Engineer: The target is the methylated-DNA-[protein]-cysteine S-methyltransferase DNA binding domain-containing protein from sulfur-oxidizing symbionts, possibly just one domain of it.

Target sequence: MNYDLVVNTPVGKVGINLDGKQAFDVTLQPEANRAKTPAQHAWLKEWLDAYFEDASNWSVLPVSLSGTDYQQRVWNALRELGSGEVVTYGELAKTLGSGPRAIGQACRTNPCPLLVPCHRVVAANGRGGFHGHASGSWPQIKSWLLKHEGVEI

Starting minibinder sequence: SIEELAEKIGKELVPDRKEAEELAKEAKEKLKDFSVEEYIEKHKGKTKEEIKKAKKKLKREFIKKVRHQPFEVQKAAIKIVDALFELVEANQ

Co-folded model of the target and the binder:
């Protein structure tokens, strides 16, 4: 898998593809990829470095997301969540006139985890899964990001 | 003042003078009700930990005000907080 940008972070490598200055694909811990920062994407490495230095350096990045109208509604609602803010699947579902299972499915299909902050949607009884993973490294990344943002779960 | 900080940060973020002025104007408009002098006075005598916590809180508050603005305006807002807290620390 080729990425335009691969950055080493405290949660492992982050691979990102861009169309101009809009990110459209993010993979956490991509396999067999070396870090690379072409000069045209240095601004995004700077953003990642700043965020991982201090979670309050979070800002809303330009993204280009492809999906159904429903997926777009969910992903855009996620982009309203700032660093340190969380909602449950049920709360977000209620806000969108939807159900928590459908919210979870839209989060699973998020093209840009981290940048479109599906990690800020949690289960009523704890962290929940991350990007469709209930075990392994991805839920550990979610826990790390939430703690980094000052969220106690 | 917020205007002075916004102008300084705009110049630091973009080389083109017209673009720097537009960035500073937008940041000033979104943050216009914030008093730098009152904020510095409010935080005199606080511990390093209290100042660190206040800085993180203010970054989140400023981002809430500009989150629907272009990325560069959001970046400016974060940098304005950094510059403000240099002043807060200098006035301890």

Analyst: All structures and outcomes here are computed predictions, with no binding measurements behind them.

Engineer: The first mutant is K59T. The binder's Lys59, on helix 4, rests against the target's Ser56 and hydrogen-bonds to its Asn57. Should we expect a gain in binding?

Analyst: No, predicted binding drops sharply, and the mutant cannot be placed reliably on the target. Threonine is probably too short to reach Asn57, and its branched side chain suits a helix less well. The starting design remains the parent, our best so far.

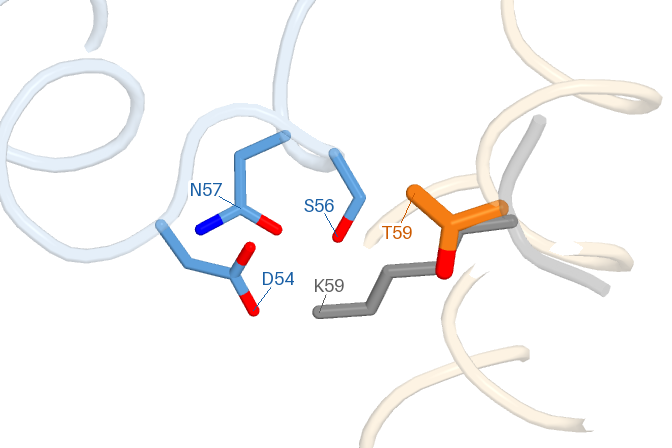
K59T laid onto the parent's pose near target Asp54, Ser56 and Asn57, with the old side chain gray, the new one orange and target residues blue. Only one of the repeated predictions is pictured each time, with dashes for its possible hydrogen bonds; the text follows the consensus of the predictions, so the two can differ.

Engineer: Take K56L with F71N. Binder Lys56 lies against target Asp54 and Ser56, while Phe71, on helix 5, nestles among target Trp43, Trp47, Leu61 and Pro62. How does predicted affinity change?

Analyst: It falls steeply, with no dependable binding mode. Small, polar asparagine seems a poor substitute for a ring in that hydrophobic patch, though losing the lysine's charge may also matter.

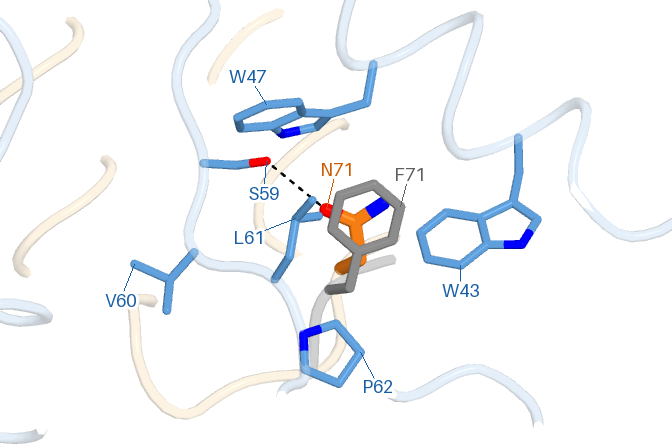
F71N beside target Trp43, Trp47, Leu61 and Pro62.

Engineer: Are K56M and R67F tolerated together? Besides changing Lys56, they replace the binder's loop residue Arg67, which hydrogen-bonds to the backbone of target Glu80 and forms a salt bridge with Glu85.

Analyst: No, much of the predicted affinity is lost, and the docking becomes uncertain. Phenylalanine can make neither polar interaction, and both substitutions remove positive charge near acidic target residues. Either could be responsible.

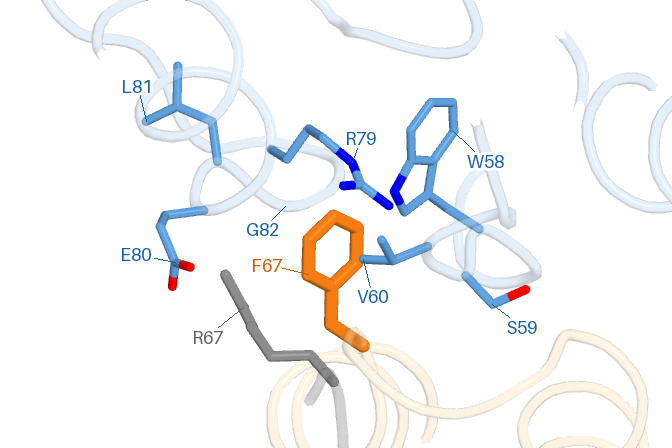
R67F laid onto the parent's pose near target Val60, Arg79 and Glu80.

Engineer: With K59R and R67W, would the binder hold on more firmly? Lys59 bonds to target Asn57, and Arg67 to Glu80 and Glu85.

Analyst: No, far less firmly in the prediction, which settles on no clear arrangement. Position 59 stays positive, but arginine's broader tip may fit differently, and bulky tryptophan cannot replace a salt bridge. Their effects can't be separated.

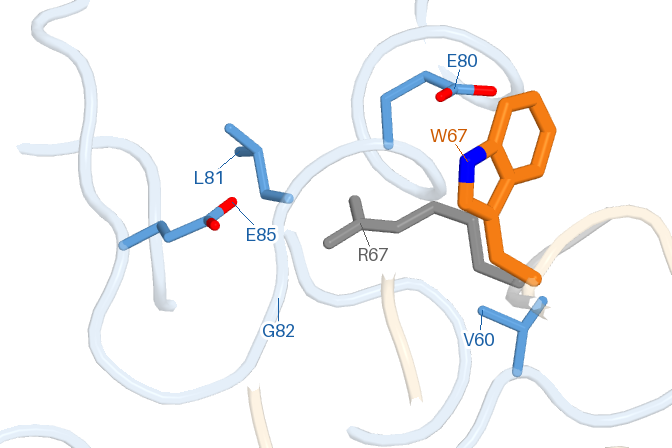
R67W laid onto the parent's pose near target Glu80 and Glu85.

Engineer: Does K56N with F71I count as a gain-of-binding mutant? The old residues meet the target's Asp54 and Ser56, and its tryptophan patch, respectively.

Analyst: No, it is predicted to lose binding heavily, leaving no trustworthy contacts to inspect. Isoleucine is hydrophobic but lacks a broad, flat face, so the patch may need an aromatic ring. The accompanying K56N keeps that tentative.

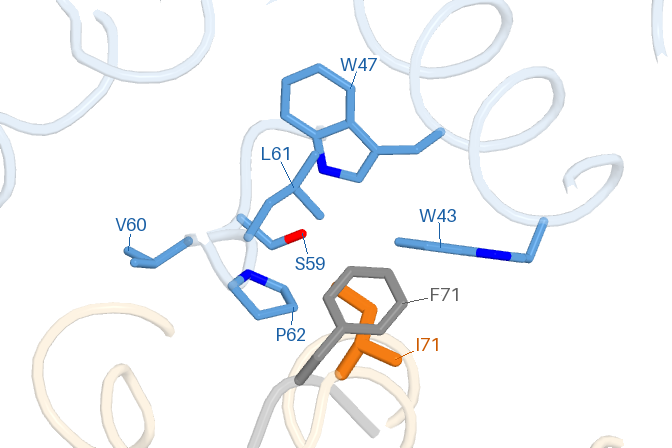
F71I beside target Trp43, Trp47, Leu61 and Pro62.

Engineer: Describe the predicted change for K56E with F71P, at those same two contact sites.

Analyst: Affinity falls a long way, and the modelled placement is unreliable. Glutamate would put a negative charge beside target Asp54, while proline removes the ring and may disturb the start of the binder's helix 5. The parent is unchanged.

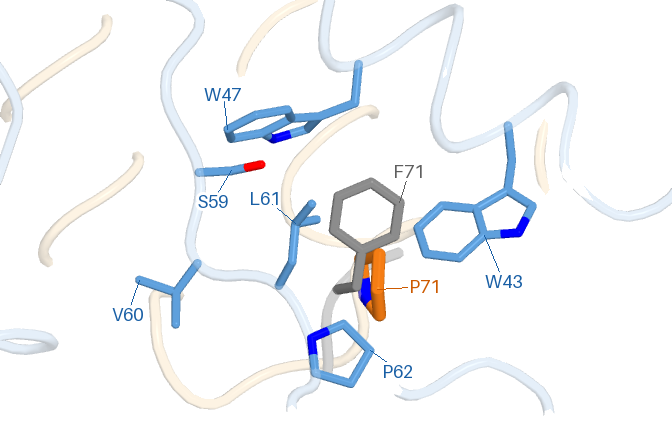
F71P near target Trp43, Trp47, Leu61 and Pro62.

Engineer: Is K56R alone tolerated, given the lysine's contact with target Asp54 and Ser56?

Analyst: Yes, with predicted affinity about unchanged. Arginine touches the same two residues, and presumably one long, positive side chain can stand in for another. Without a gain, the parent keeps its lysine.

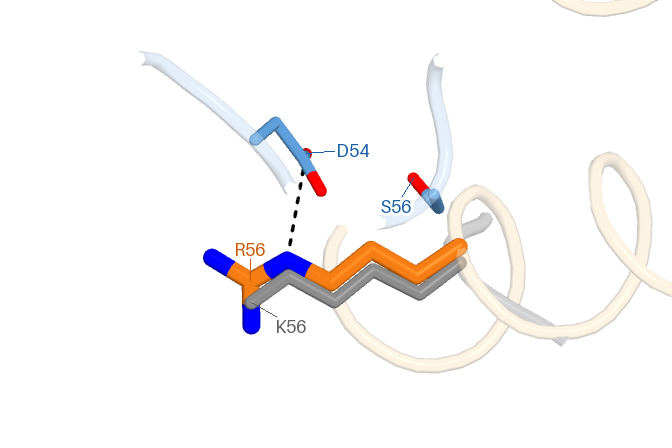
K56R beside target Asp54 and Ser56.

Engineer: Binder Ile78, on helix 5, sits against target Asn57. Would I78L give a firmer hold?

Analyst: Yes, a firmer one is predicted. Leucine touches the same Asn57, so no new partner explains it. It may fit that surface better, and it generally favors a helix more than isoleucine does. This mutant becomes the parent.

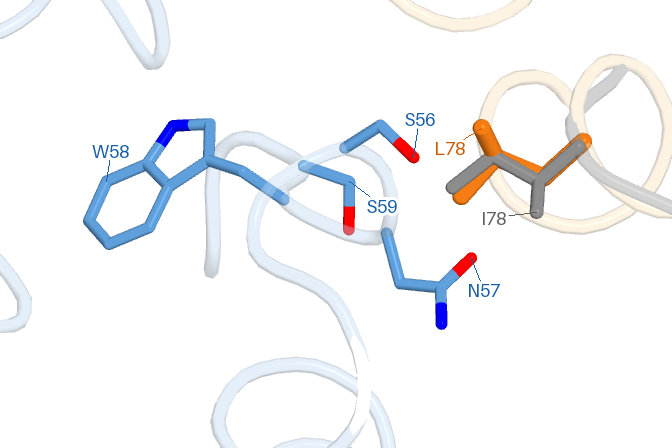
I78L near target Ser56, Asn57, Trp58 and Ser59.

Engineer: Now R60G with Q74D. Binder Arg60 touches target Ser56 and hydrogen-bonds to Ser83 and to the backbones of Ser83 and Glu149. Binder Gln74 lies along target Ser59 and Val60, bonding to the Val60 backbone. Is a gain expected?

Analyst: No, a large loss, with no credible modelled complex. Glycine gives up all of the arginine's side-chain bonds and may loosen helix 4. Aspartate is shorter than glutamine and lacks its hydrogen-bond donor. Either could be costly, and the parent stands.

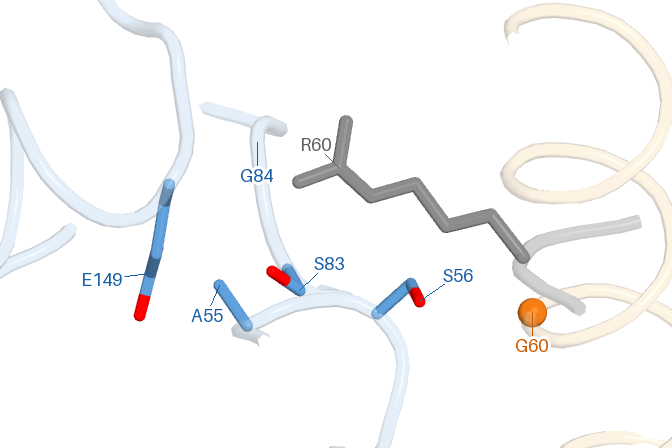
R60G near target Ser56, Ser83 and Glu149.

Engineer: What happens to predicted affinity with K64A and R67Y? In this parent, Lys64 forms a salt bridge with target Glu85, and Arg67 bonds to the Glu80 backbone.

Analyst: It plunges, and the binder's position is left in doubt. Two positive charges disappear beside the target's glutamates, which is a plausible cause. All the aromatic replacements for Arg67 so far fare badly, though each comes with another substitution.

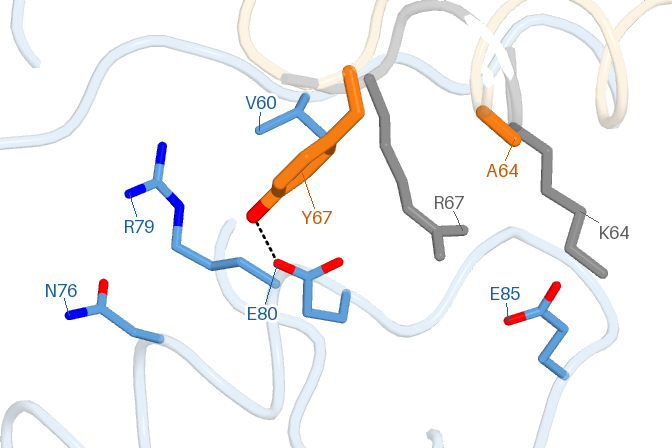
R67Y and K64A near target Arg79, Glu80 and Glu85.

Engineer: Is S1G with K56R tolerated? The binder's Ser1 has no steady contact with the target, and Lys56 still meets target Asp54 and Ser56.

Analyst: Yes, and predicted affinity even improves. Arg56 keeps both contacts and adds a salt bridge with Asp54, while Gly1 makes no lasting contact. The bridge is an appealing explanation, but K56R alone was neutral before Leu78 arrived, so the credit could lie with S1G or the combination. Both substitutions pass into the parent.

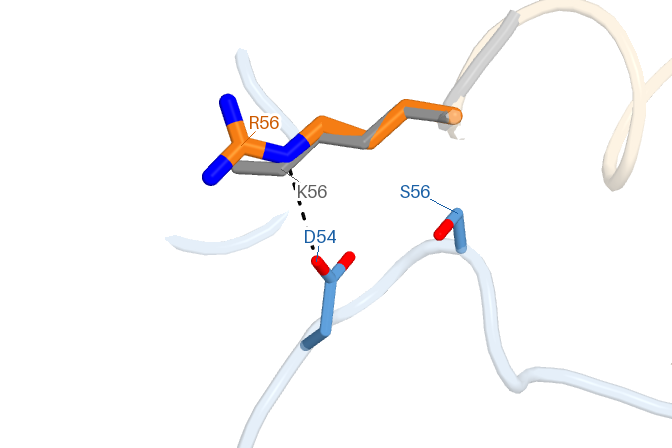
K56R next to target Asp54 and Ser56.

Engineer: Would V88I tighten the hold? Binder Val88 is on helix 5 and has no regular partner on the target.

Analyst: No, the predicted hold is about as firm as before. Isoleucine doesn't engage the target either, so its extra methyl group seems to matter little. The parent keeps valine.

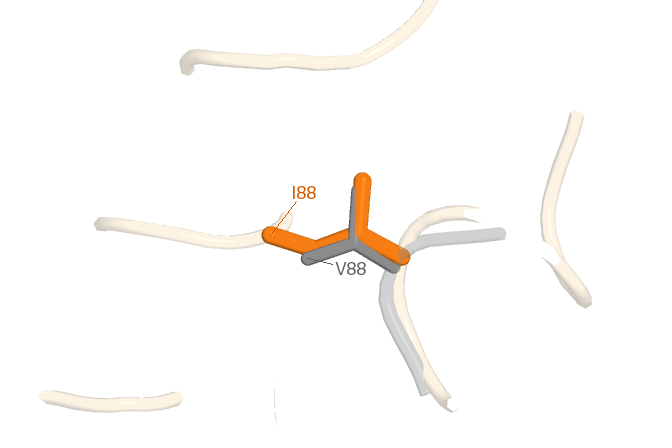
V88I, with no target residue close enough to be drawn.

Engineer: Should R56S with K59L gain binding? Binder Arg56 has its bridge to target Asp54 and its contact with Ser56, and Lys59 touches that serine and bonds to Asn57.

Analyst: No, predicted binding is far weaker, and no convincing placement emerges. Serine cannot form the salt bridge, and leucine's side chain cannot hydrogen-bond. This polar target loop probably prefers long, positive partners, so the parent stays.

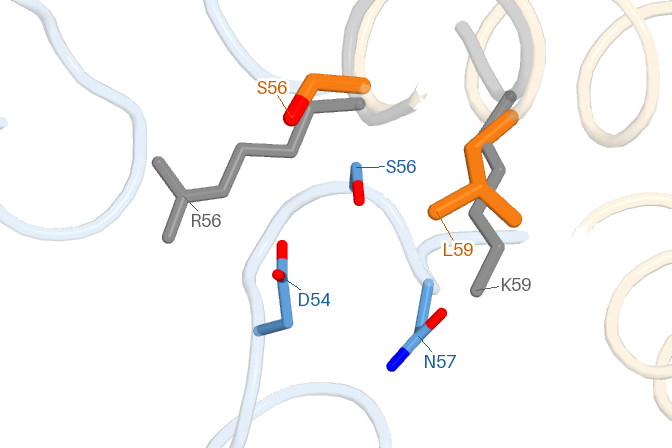
R56S and K59L laid onto the parent's pose near target Asp54, Ser56 and Asn57.

Engineer: How does predicted affinity respond to G10A with V88I? Neither Gly10, in the binder's helix 1, nor Val88 steadily touches the target.

Analyst: It rises, and this mutant is the new parent. Neither new residue engages the target, so contacts don't explain it. V88I alone was neutral on the same parent, which points to G10A or the pairing. Alanine favors helices much more than glycine and may steady the fold.

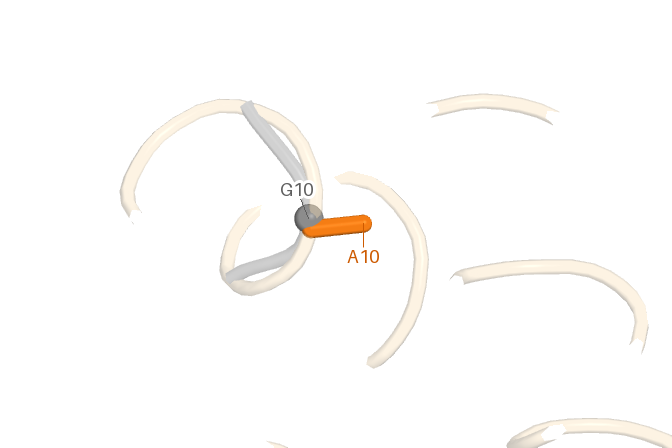
G10A, with no target residue near enough to be drawn.

Engineer: Is Q74H tolerated? Binder Gln74 contacts target Ser59 and Val60 and hydrogen-bonds to the Val60 backbone.

Analyst: No, predicted affinity declines, though less drastically than in the earlier losses. Histidine preserves those local interactions, but binder His68 stops packing against target Glu80, and binder Lys75 loses its salt bridge to Glu46. The stiffer ring may shift how the binder sits. The parent keeps glutamine.

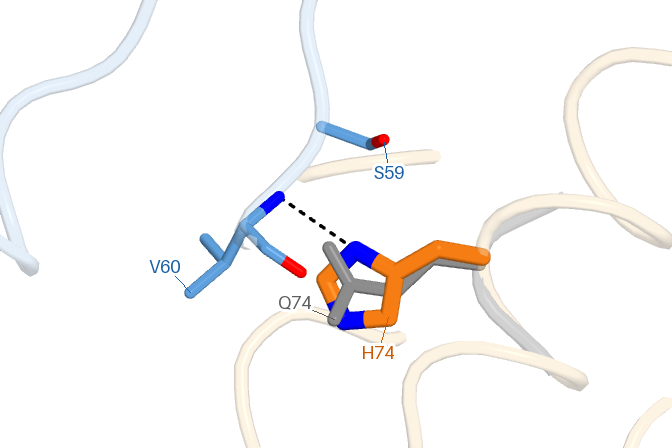
Q74H beside target Ser59 and Val60.

Engineer: Which design comes out best overall?

Analyst: The one carrying S1G, G10A, K56R, I78L and V88I. It is predicted to bind far better than the start, with a confidently modelled interface.

Final sequence: GIEELAEKIAKELVPDRKEAEELAKEAKEKLKDFSVEEYIEKHKGKTKEEIKKAKRKLKREFIKKVRHQPFEVQKAALKIVDALFELIEANQ

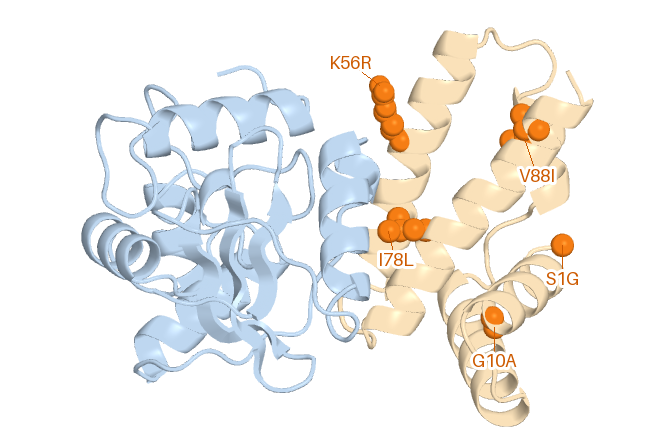
The whole final complex, with the target pale blue, the binder pale orange and side chains that differ from the start as orange spheres.

Engineer: What does this target want from a binder?

Analyst: The predictions favor a hydrophobic anchor with positive and polar partners around it. The binder's Phe71 covers target Trp43, Trp47, Leu61 and Pro62. Its Leu78 does better than isoleucine against Asn57, its Ile63 touches Ser59, and its Gln74 does better than histidine at the Val60 backbone.

Long, positive binder side chains supply much of the rest: arginine or lysine at 56 beside target Asp54, Lys59 to Asn57, Arg60 to Ser83 and Glu149, Lys64 to Glu85, and Lys75 to Glu46. The binder's Arg67 and His68 both engage target Glu80.

The predictions argue against shortening Lys59, stripping those positive charges, putting aromatics at 67 or giving up the ring at 71, though most of that evidence comes from paired substitutions. They favor conservative changes at the interface and, more tentatively, helix-friendly residues away from it.